# An antibody Fv against a DUF2188 domain-containing protein

We begin with an antibody Fv that sits across loops, strands and a helix of a DUF2188 domain-containing protein from Mycoplasmatota. Every structure and every effect on binding described here is inferred by computation, and none has been measured.

The target sequence: MSALDKKNEKKVTVWHVTPKGDVWQVKGSGALRATKIFNTQKEAIDYANELSKRNSGSVLIHRTTGEVRASINNKNKAKAK

The starting design: VH: EVQLVQSGAEVKKPGSSVKVSCKASGGSIDDYEFSWVRQAPGQGLEWMGGILPVLDSTNYAQKFQGRVTITADESTSTAYMELSSLRSEDTAVYYCARQRDPDDPRYIWGQGTLVTVSS VL: NFMLTQPHSVSESPGKTVTISCTRSSGRFDSYSVYWYQQRPGSAPTTVIYRKDERPSGVPDRFSGSIDSSSNSASLTISGLKTEDEADYYCQSYDSSLNVDVFGGGTKLTVL

Predicted complex (target, then binder):
């Protein structure tokens, strides 16, 4: 029965901060729907950064035209040797 | 509607520095990337660099690396471009440009700032 | 870095269609955003196309953008040319992996 532990196969480690209309969304990489929507890019970035810290992941921040402009990397920072 | 208003024309000597300002009216600058683009007389547009203020994240064209500094002051809604070690070839109109809201993400351009470098 | 190459000038008669090309020196255009700007003498540029083929509000639908994978080029097409379209046109591309923008050399459009 322990062989049924497959929950980690779909864990999100990359979060996108993307524009949507006049708002900003936080969306896991490969997700069809946003995790949360914010009125400002700053709020969306702060939220995505907290998610990425909890998951040892990263954030990709998009321009209003949709291109990736910046990233925040929280992968393996304290564990690197 | 957002407008970008740049500082006035400047005349500079070779070897000096210039700092051009770009004030955004009508809102916060945190969420919006600013770019700096120049145009020498009779020449085309040349990208110099940009800043995403919310992260203080800058990028620069290789040609200007080491001579250009781009900053933003969120409290005054103003972006700045400083170019050092000026030469006569730096004579140009300097533009700032900012992306608009995501539903109409065209660039909005400032009016331009003429910088003349002469002895 | 990469370069964007545009023809120096193009011309066409009112009511006709013109296409201005923009060729990228390295990498595939399909992977990058493309912008087009119109600039009249003494004025700041204005955006006519963003993200390859999108028009800002207020830009007439006779302006269109496209990517041609076979020639690795972007194109600005202006149909139903008007004398007011006479201007310089610049393409621009942003490379997210390098965090750089590059402008083409510009194309002077004359409407005869």
């Amino acid at each position: 029965m322990s062989a049924l532990d497959k929950k980690n196969e779909k864990k999100v480690t990359v979060w996108h901060v993307t524009p949507k209309g006049d708002v900003w969304q936080v969306k896991g990489s490969g997700a069809l729907r946003a995790t949360k929507i914010f009125n400002t890019q700053k709020e969306a970035i702060d939220y995505a950064n907290e998610l990425s810290k909890r998951n040892s992941g990263s954030v990709l921040i998009h321009r209003t035209t949709g291109e990736v402009r910046a990233s925040i990397n929280n992968k393996n920072k304290a564990k690197a040797k | 509607e957002v407008q970008l208003v740049q500082s006035g024309a400047e005349v500079k000597k070779p070897g000096s520095s210039v700092k051009v300002s770009c004030k955004a009216s009508g809102g916060s600058i945190d969420d919006y990337e600013f770019s700096w683009v120049r145009q020498a007389p009779g020449q085309g547009l040349e990208w110099m660099g940009g800043i995403l203020p919310v992260l203080d994240s800058t990028n620069y064209a290789q040609k200007f690396q080491g001579r250009v500094t781009i900053t933003a002051d969120e409290s005054t809604s103003t972006a700045y471009m400083e170019l050092s070690s000026l030469r006569s070839e730096d004579t140009a109109v300097y533009y700032c440009a900012r992306q608009r809201d995501p539903d109409d993400p065209r660039y909005i351009w400032g009016q331009g700032t003429l910088v003349t470098v002469s002895s | 870095n990469f370069m964007l190459t545009q023809p120096h000038s193009v011309s066409e008669s009112p009511g006709k269609t013109v296409t201005i090309s923009c060729t990228r020196s390295s990498g595939r255009f399909d992977s990058y955003s493309v912008y087009w700007y119109q600039q009249r003498p003494g004025s700041a540029p204005t955006t006519v196309i963003y993200r390859k083929d999108e028009r800002p509000s207020g830009v007439p639908d006779r302006f269109s953008g496209s990517i041609d994978s076979s020639s690795n080029s972007a194109s600005l097409t202006i149909s139903g040319l008007k004398t007011e379209d006479e201007a310089d046109y610049y393409c621009q591309s942003y490379d997210s992996s390098l965090n750089v923008d590059v402008f083409g050399g510009g194309t002077k459009l004359t409407v005869l």

Heavy-chain residues carry the prefix H:, light-chain residues L:, and target residues no prefix. Numbering runs sequentially along each chain.

On the target's basic patch, H:Glu33 forms salt bridges with Arg63 and Arg69. H:Tyr107 hydrogen bonds to Arg63 and H:Ser57 to Arg69, which also lies against H:Leu52. L:Tyr94 rests on Arg63 and Glu67, and L:Ser96 on Val68. The loop bearing Thr64 and Thr65 meets H:Gln99, H:Pro105, L:Tyr35 and L:Arg51. Elsewhere, H:Pro102 sits against Pro19 and Trp24, H:Asp103 against Gly21, H:Asp31 and H:Val54 around Gln41 and Lys42, and H:Leu55 against Ile61.

Each step edits the best design so far, the incumbent, and is compared with it.

Step 1. H:Tyr107 to Ile is computed to be strongly unfavorable. The tyrosine, in CDR-H3, hydrogen bonds to Arg63, whereas the variant cannot be placed reliably on the target. Isoleucine is shorter and branched, so a reasonable inference is that this site needs the reach or flat shape of a ring. We keep the starting design.

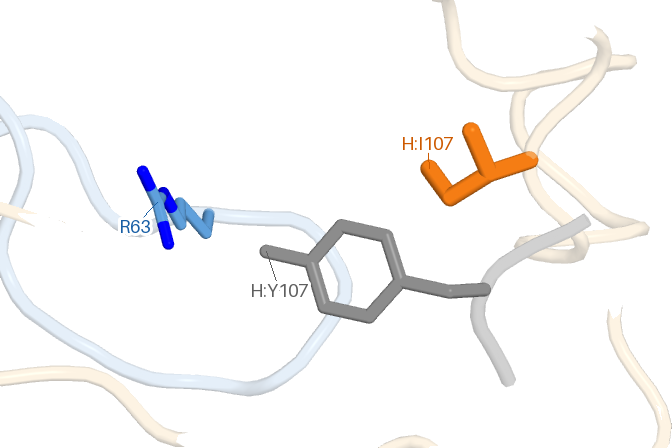
H:Tyr107 to Ile beside Arg63, with the old side chain in gray, the new one in orange and the target in blue. Dashes in these pictures mark polar contacts in a single prediction; a bond that most other predictions lack is treated as absent in the text.

Step 2. L:Tyr94 to Arg is predicted to be very harmful. This CDR-L3 ring lies against Arg63 and Glu67. The variant has no dependable pose, but it plausibly suffers from losing that surface and bringing a positive charge close to Arg63. The tyrosine stays.

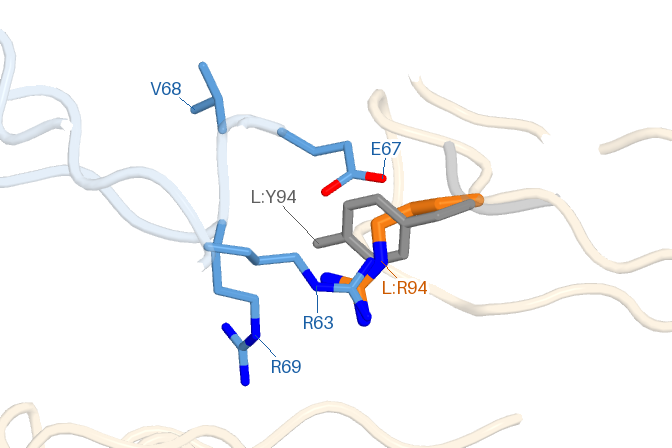
L:Tyr94 to Arg, laid onto the incumbent's pose, with Arg63, Glu67, Val68 and Arg69.

Step 3. Together, H:Gly50 to Arg, H:Val54 to Ser and L:Asn99 to Asp are computed to be highly unfavorable. In the incumbent, H:Gly50 and L:Asn99 only graze Arg69, while H:Val54 leans on Lys42. The new contacts are uncertain. An arginine may crowd and repel Arg69, and serine offers less nonpolar surface than valine, but we cannot separate the effects. None is kept.

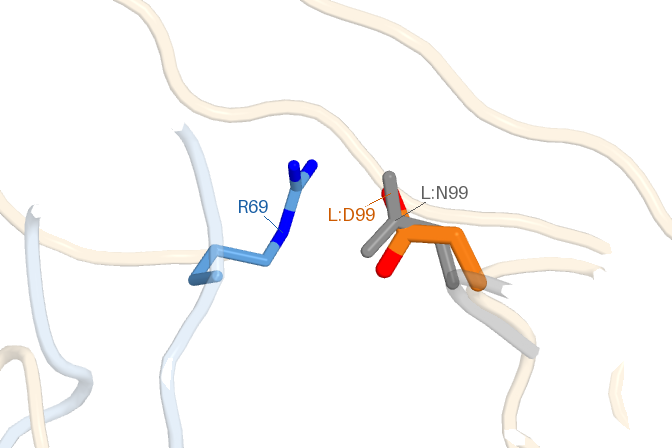
L:Asn99 to Asp near Arg69, overlaid on the incumbent's pose.

Step 4. Combining H:Asp31 to Ser, H:Leu52 to Ser and H:Gln99 to Leu is predicted to be very harmful. Each heavy-chain CDR gives up a contacting residue: H:Asp31 hydrogen bonds to the backbone of Gln41 and Lys42, H:Leu52 covers part of Arg69, and H:Gln99 hydrogen bonds to Thr64 and Thr65. The serines are smaller, and a leucine side chain cannot hydrogen bond. With no trustworthy pose, any of these could be responsible, and the incumbent stands.

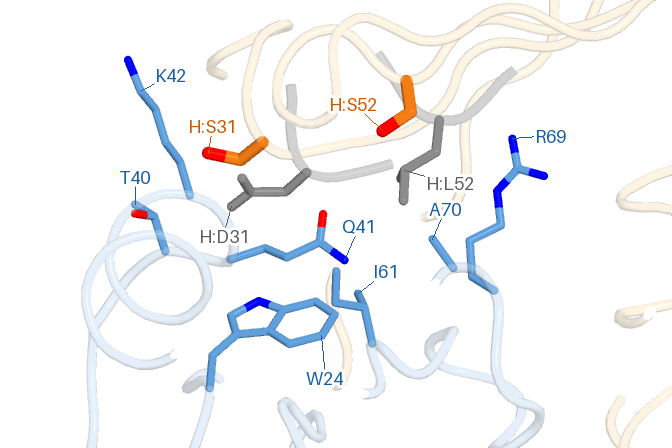
H:Asp31 to Ser and H:Leu52 to Ser, with target residues including Thr40, Gln41, Lys42 and Arg69.

Step 5. H:Tyr32 to Phe, L:Tyr94 to Phe and L:Asn99 to His are computed to be unfavorable as a set. Beforehand, H:Tyr32 has no stable contact, L:Tyr94 rests on Arg63 and Glu67, and L:Asn99 brushes Arg69. Both rings survive, so the cost may lie in a missing hydroxyl or the larger histidine. The variant's placement is too uncertain to say, and we set it aside.

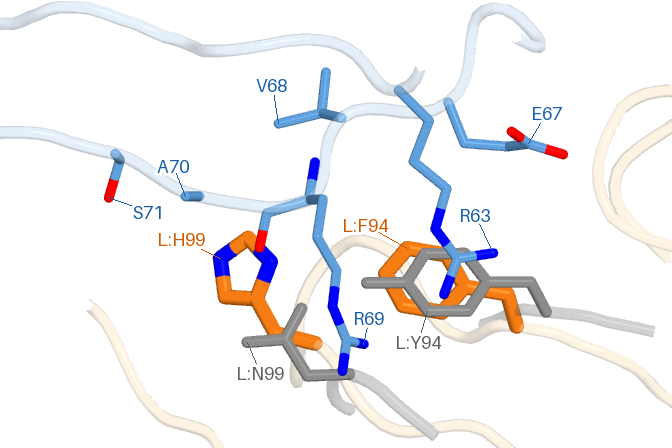
L:Tyr94 to Phe and L:Asn99 to His, near Arg63 and the stretch from Glu67 to Ser71.

Step 6. H:Val54 to Ile is predicted to be harmful. The valine, in CDR-H2, meets Lys42 on the target's helix. Isoleucine keeps the chemistry and adds just one carbon, which suggests that room is limited, although there is no reliable pose to confirm a clash. Valine remains.

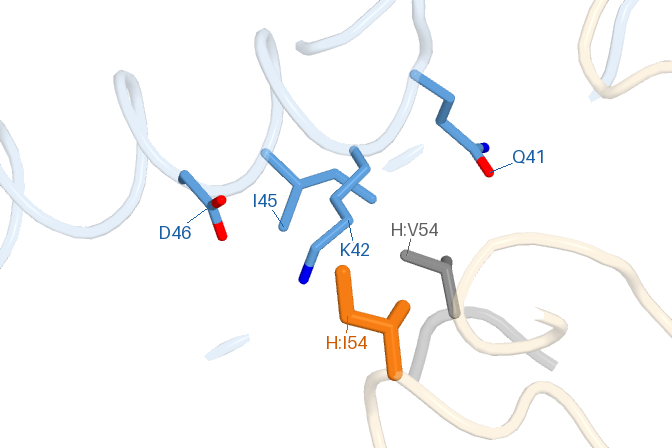
H:Val54 to Ile beside Gln41, Lys42, Ile45 and Asp46.

Step 7. Next door, H:Leu55 to Thr is computed to be strongly unfavorable. Leucine makes a hydrophobic contact with Ile61 on a target strand, and the variant finds no convincing placement. Threonine is probably too short and too polar for this surface, so leucine is retained.

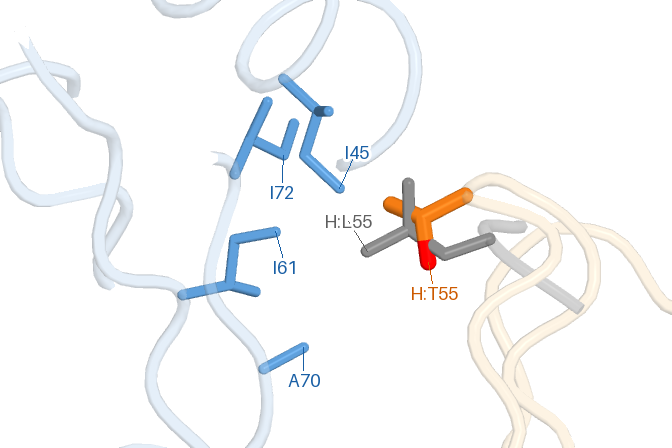
H:Leu55 to Thr among Ile45, Ile61, Ala70 and Ile72.

Step 8. In CDR-H3, H:Pro102 to Thr is predicted to be very harmful. The proline nestles against Pro19, Trp24 and Thr64; where threonine would sit is unresolved. Proline both fits well against aromatic rings and restrains a loop, and losing either property could explain the result. The incumbent is unchanged.

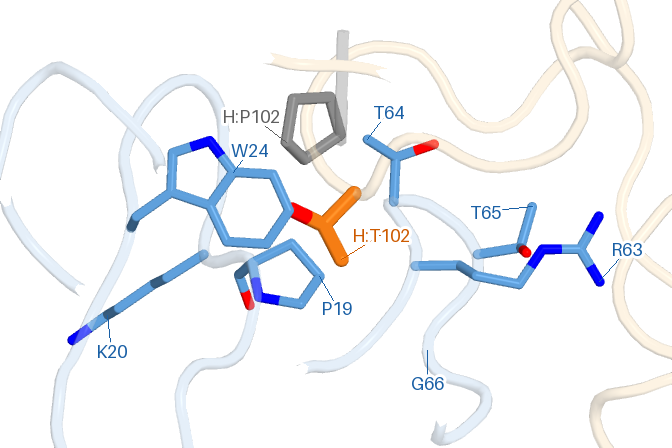
H:Pro102 to Thr, laid onto the incumbent's pose, with neighbors including Pro19, Trp24 and Thr64.

Step 9. L:Tyr32 to Asn is computed to be favorable. The CDR-L1 tyrosine has no lasting contact with the target, and the asparagine only skims Thr65 and Glu67. A small polar residue may suit this polar edge, but such light contacts do not really explain the gain. This variant becomes the incumbent.

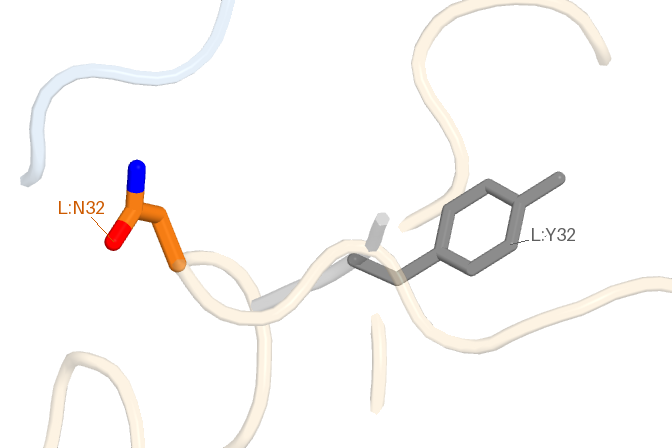
L:Tyr32 to Asn, with the old binder laid onto the new pose and no target residue near enough to draw.

Step 10. As a group, H:Ser57 to Thr, H:Gln99 to Lys and L:Pro56 to Ala are predicted to be severely harmful. H:Ser57 hydrogen bonds to Arg69, H:Gln99 now lies against Arg63 while bonding to Thr64 and Thr65, and L:Pro56 makes no regular contact. Lysine near Arg63 could be repelled, but the edits are not isolated and the new pose is unreliable. We carry none forward.

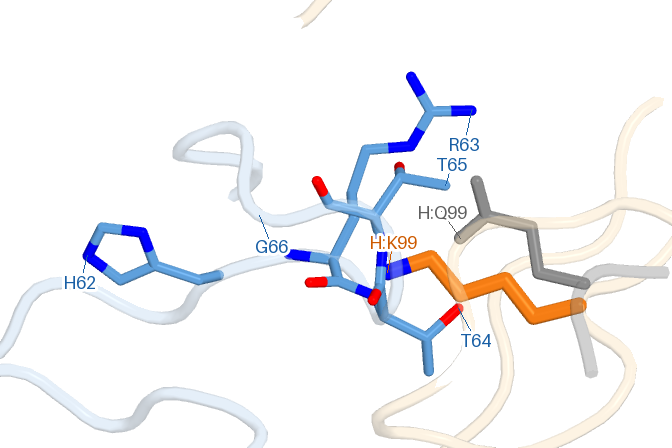
H:Gln99 to Lys, overlaid on the incumbent's pose, beside the stretch from His62 to Gly66.

Step 11. Together, H:Asp103 to Ser, H:Tyr107 to Phe and L:Asn99 to Pro are predicted to be helpful. Yet the contacts thin out. H:Ser103 only brushes Gly21 and Asp22, where aspartate packed; H:Phe107 stays near Arg63 without the hydrogen bond; and L:Pro99 loses a faint touch on Arg69. Hydrogen bonds from H:Asn59 to Arg69 and from L:Ser96 to the Val68 backbone also go. Removing a negative charge beside Asp22 may help, though no single edit can take the credit. Read alongside step 1, this suggests that the ring of H:Tyr107 matters more than its hydroxyl. All three edits enter the incumbent.

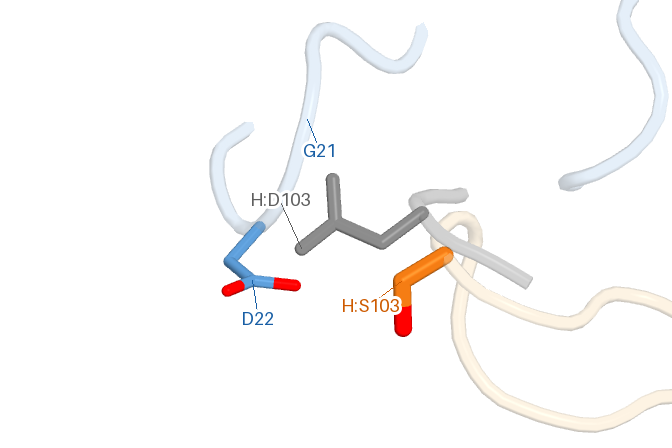
H:Asp103 to Ser beside Gly21 and Asp22.

Step 12. The combination of H:Asp30 to Glu, H:Ile51 to Val and L:Asp101 to Ile is computed to be highly unfavorable. The heavy-chain edits are conservative, at residues with only marginal contact: H:Asp30 with Gln41 and Lys42, H:Ile51 with Arg69. L:Asp101, however, forms a salt bridge with Arg63 that isoleucine cannot make. That is the likeliest cause, though we have neither a separate test nor a credible pose. The incumbent holds.

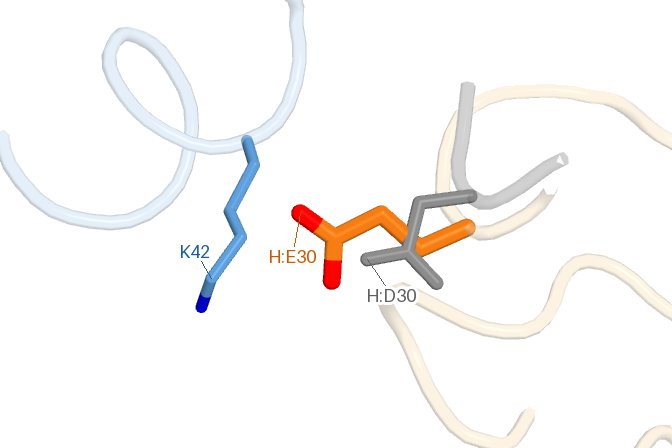
H:Asp30 to Glu near Lys42, laid onto the incumbent's pose.

Step 13. H:Ser103 to His, L:Tyr35 to Asn and L:Arg51 to Thr are jointly predicted to be harmful. Histidine makes fuller contact with Gly21 and Asp22, but the shorter light-chain residues fall away. The hydrogen bonds of L:Tyr35 to Thr65 and Glu67 vanish, as does that of L:Arg51 to the Thr65 backbone. H:Gln99 also loses its packing with Arg63, H:Arg100 its bond to Thr64, and L:Ser33 its bond to Glu67. These losses along the target loop probably outweigh the added contact, and the edits are dropped.

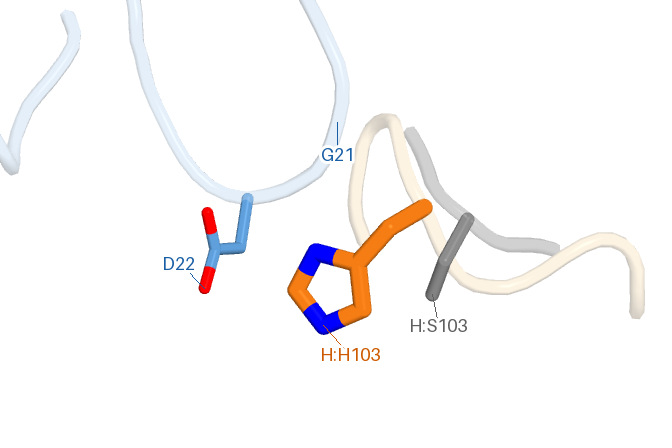
H:Ser103 to His next to Gly21 and Asp22.

Step 14. H:Asp101 to Arg is computed to be favorable. The CDR-H3 aspartate hardly reaches Thr64, whereas arginine lies against Asp22 and forms a salt bridge with it, so complementary charge is a natural explanation. CDR-H1 contacts shift too: H:Tyr32 now hydrogen bonds to Trp24 and packs against Trp24 and Gln41, while H:Asp31 releases Gln41 and Lys42. The arginine joins the incumbent.

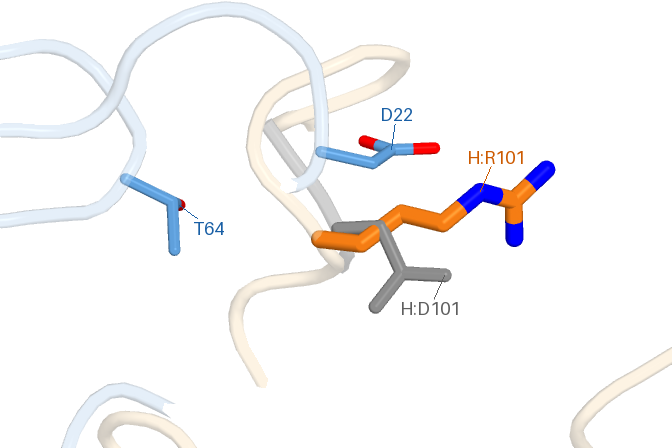
H:Asp101 to Arg with Asp22 and Thr64.

Step 15. H:Thr58 to Val is predicted to be harmless, with no clear gain. These similarly shaped residues both just graze Arg69, so the hydroxyl seems dispensable. Elsewhere, the H:Gly50 backbone bonds to Arg69, H:Gln99 meets Arg63, and L:Arg51 bonds to the Thr64 backbone, all without evident benefit. We keep threonine.

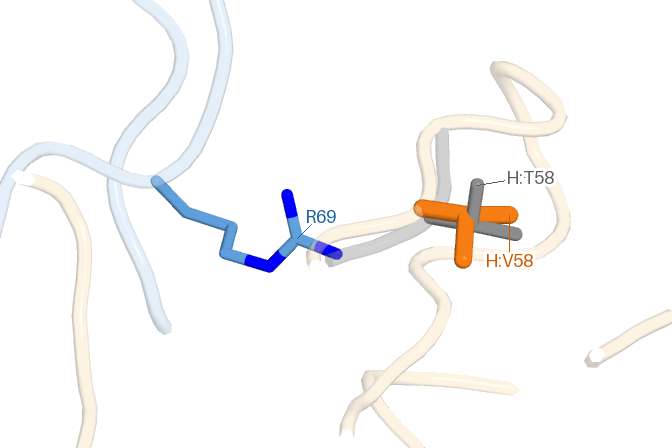
H:Thr58 to Val near Arg69.

Step 16. H:Asn59 to Leu is computed to be about neutral. At this CDR-H2 position, leucine lies along Arg69, which asparagine scarcely reaches. The contacts of H:Gln99 with Arg63 and L:Arg51 with Thr64 appear again. Added contact evidently need not improve a design, and the incumbent stays.

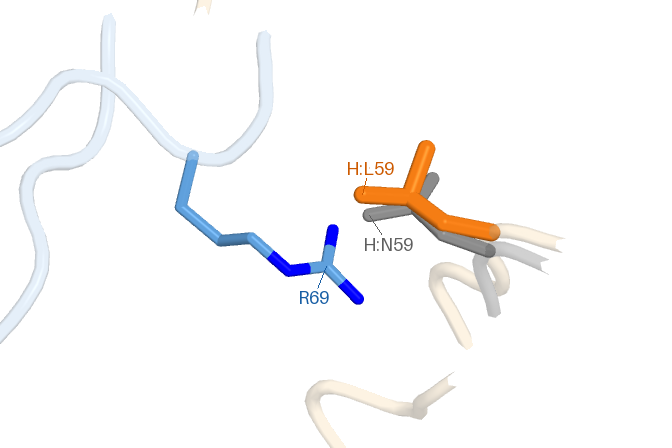
H:Asn59 to Leu beside Arg69.

Step 17. H:Gln99 to His is predicted to be harmless but no better. A hydrogen bond to Thr65 gives way to packing against Thr64 and Thr65. Meanwhile H:Asp31 regains Gln41 and Lys42, and H:Tyr32 lets go of Trp24 and Gln41. The exchange appears roughly even, and glutamine is retained.

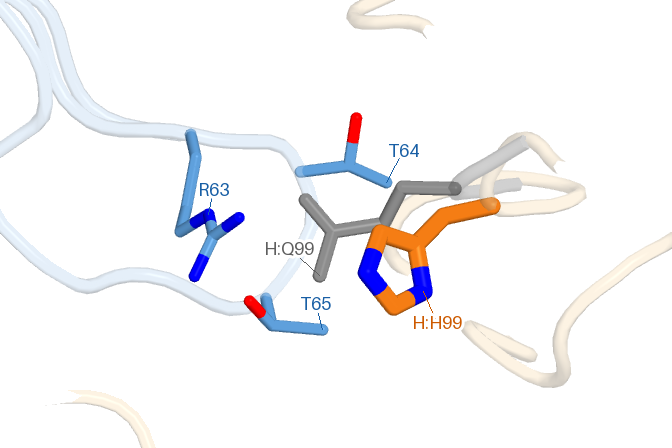
H:Gln99 to His with Arg63, Thr64 and Thr65.

The best design in the series is the incumbent from step 14, which is computed to be far more favorable than the start and has a confidently predicted interface. It carries L:Tyr32 to Asn, L:Asn99 to Pro, H:Asp101 to Arg, H:Asp103 to Ser and H:Tyr107 to Phe.

Its sequence: VH: EVQLVQSGAEVKKPGSSVKVSCKASGGSIDDYEFSWVRQAPGQGLEWMGGILPVLDSTNYAQKFQGRVTITADESTSTAYMELSSLRSEDTAVYYCARQRRPSDPRFIWGQGTLVTVSS VL: NFMLTQPHSVSESPGKTVTISCTRSSGRFDSNSVYWYQQRPGSAPTTVIYRKDERPSGVPDRFSGSIDSSSNSASLTISGLKTEDEADYYCQSYDSSLPVDVFGGGTKLTVL

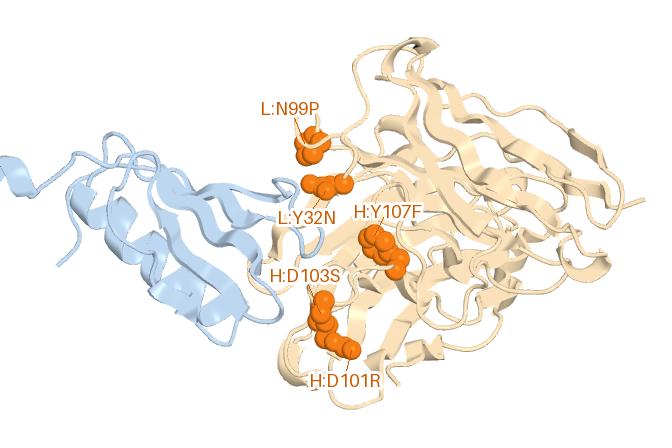
The whole final complex, with the target pale blue, the binder pale orange and the side chains that differ from the start as orange spheres.

So what does this target want? The predictions favor matching its charges patch by patch. Arg63 and Arg69 take acidic partners, H:Glu33 for both and L:Asp101 for Arg63, supported by H:Leu52, the hydrogen-bonding H:Ser57 and aromatic rings at L:Tyr94 and H:Phe107. Asp22 takes the opposite treatment, a positive H:Arg101 with a neutral, polar H:Ser103 nearby.

They also favor closely fitted nonpolar side chains: H:Pro102 against Pro19 and Trp24, H:Val54 against Lys42 and Ile45, and H:Leu55 against Ile45 and Ile61. H:Tyr32 adds a ring and a hydrogen bond at Trp24. The loop from Thr64 to Glu67 is met by H:Pro105 and by polar groups, namely the H:Arg100 backbone, glutamine or histidine at H:99, and the small L:Asn32 and L:Ser33.

The single edits that the predictions warn against are arginine at L:94, isoleucine at H:107 or H:54, and threonine at H:55 or H:102. With less certainty, because the edits come in groups, they also discourage new positive charges at H:50 or H:99, removing the acid at L:101, and shortening L:Tyr35 and L:Arg51. At H:58 and H:59, the nonpolar replacements tried are predicted to be tolerated but to add little.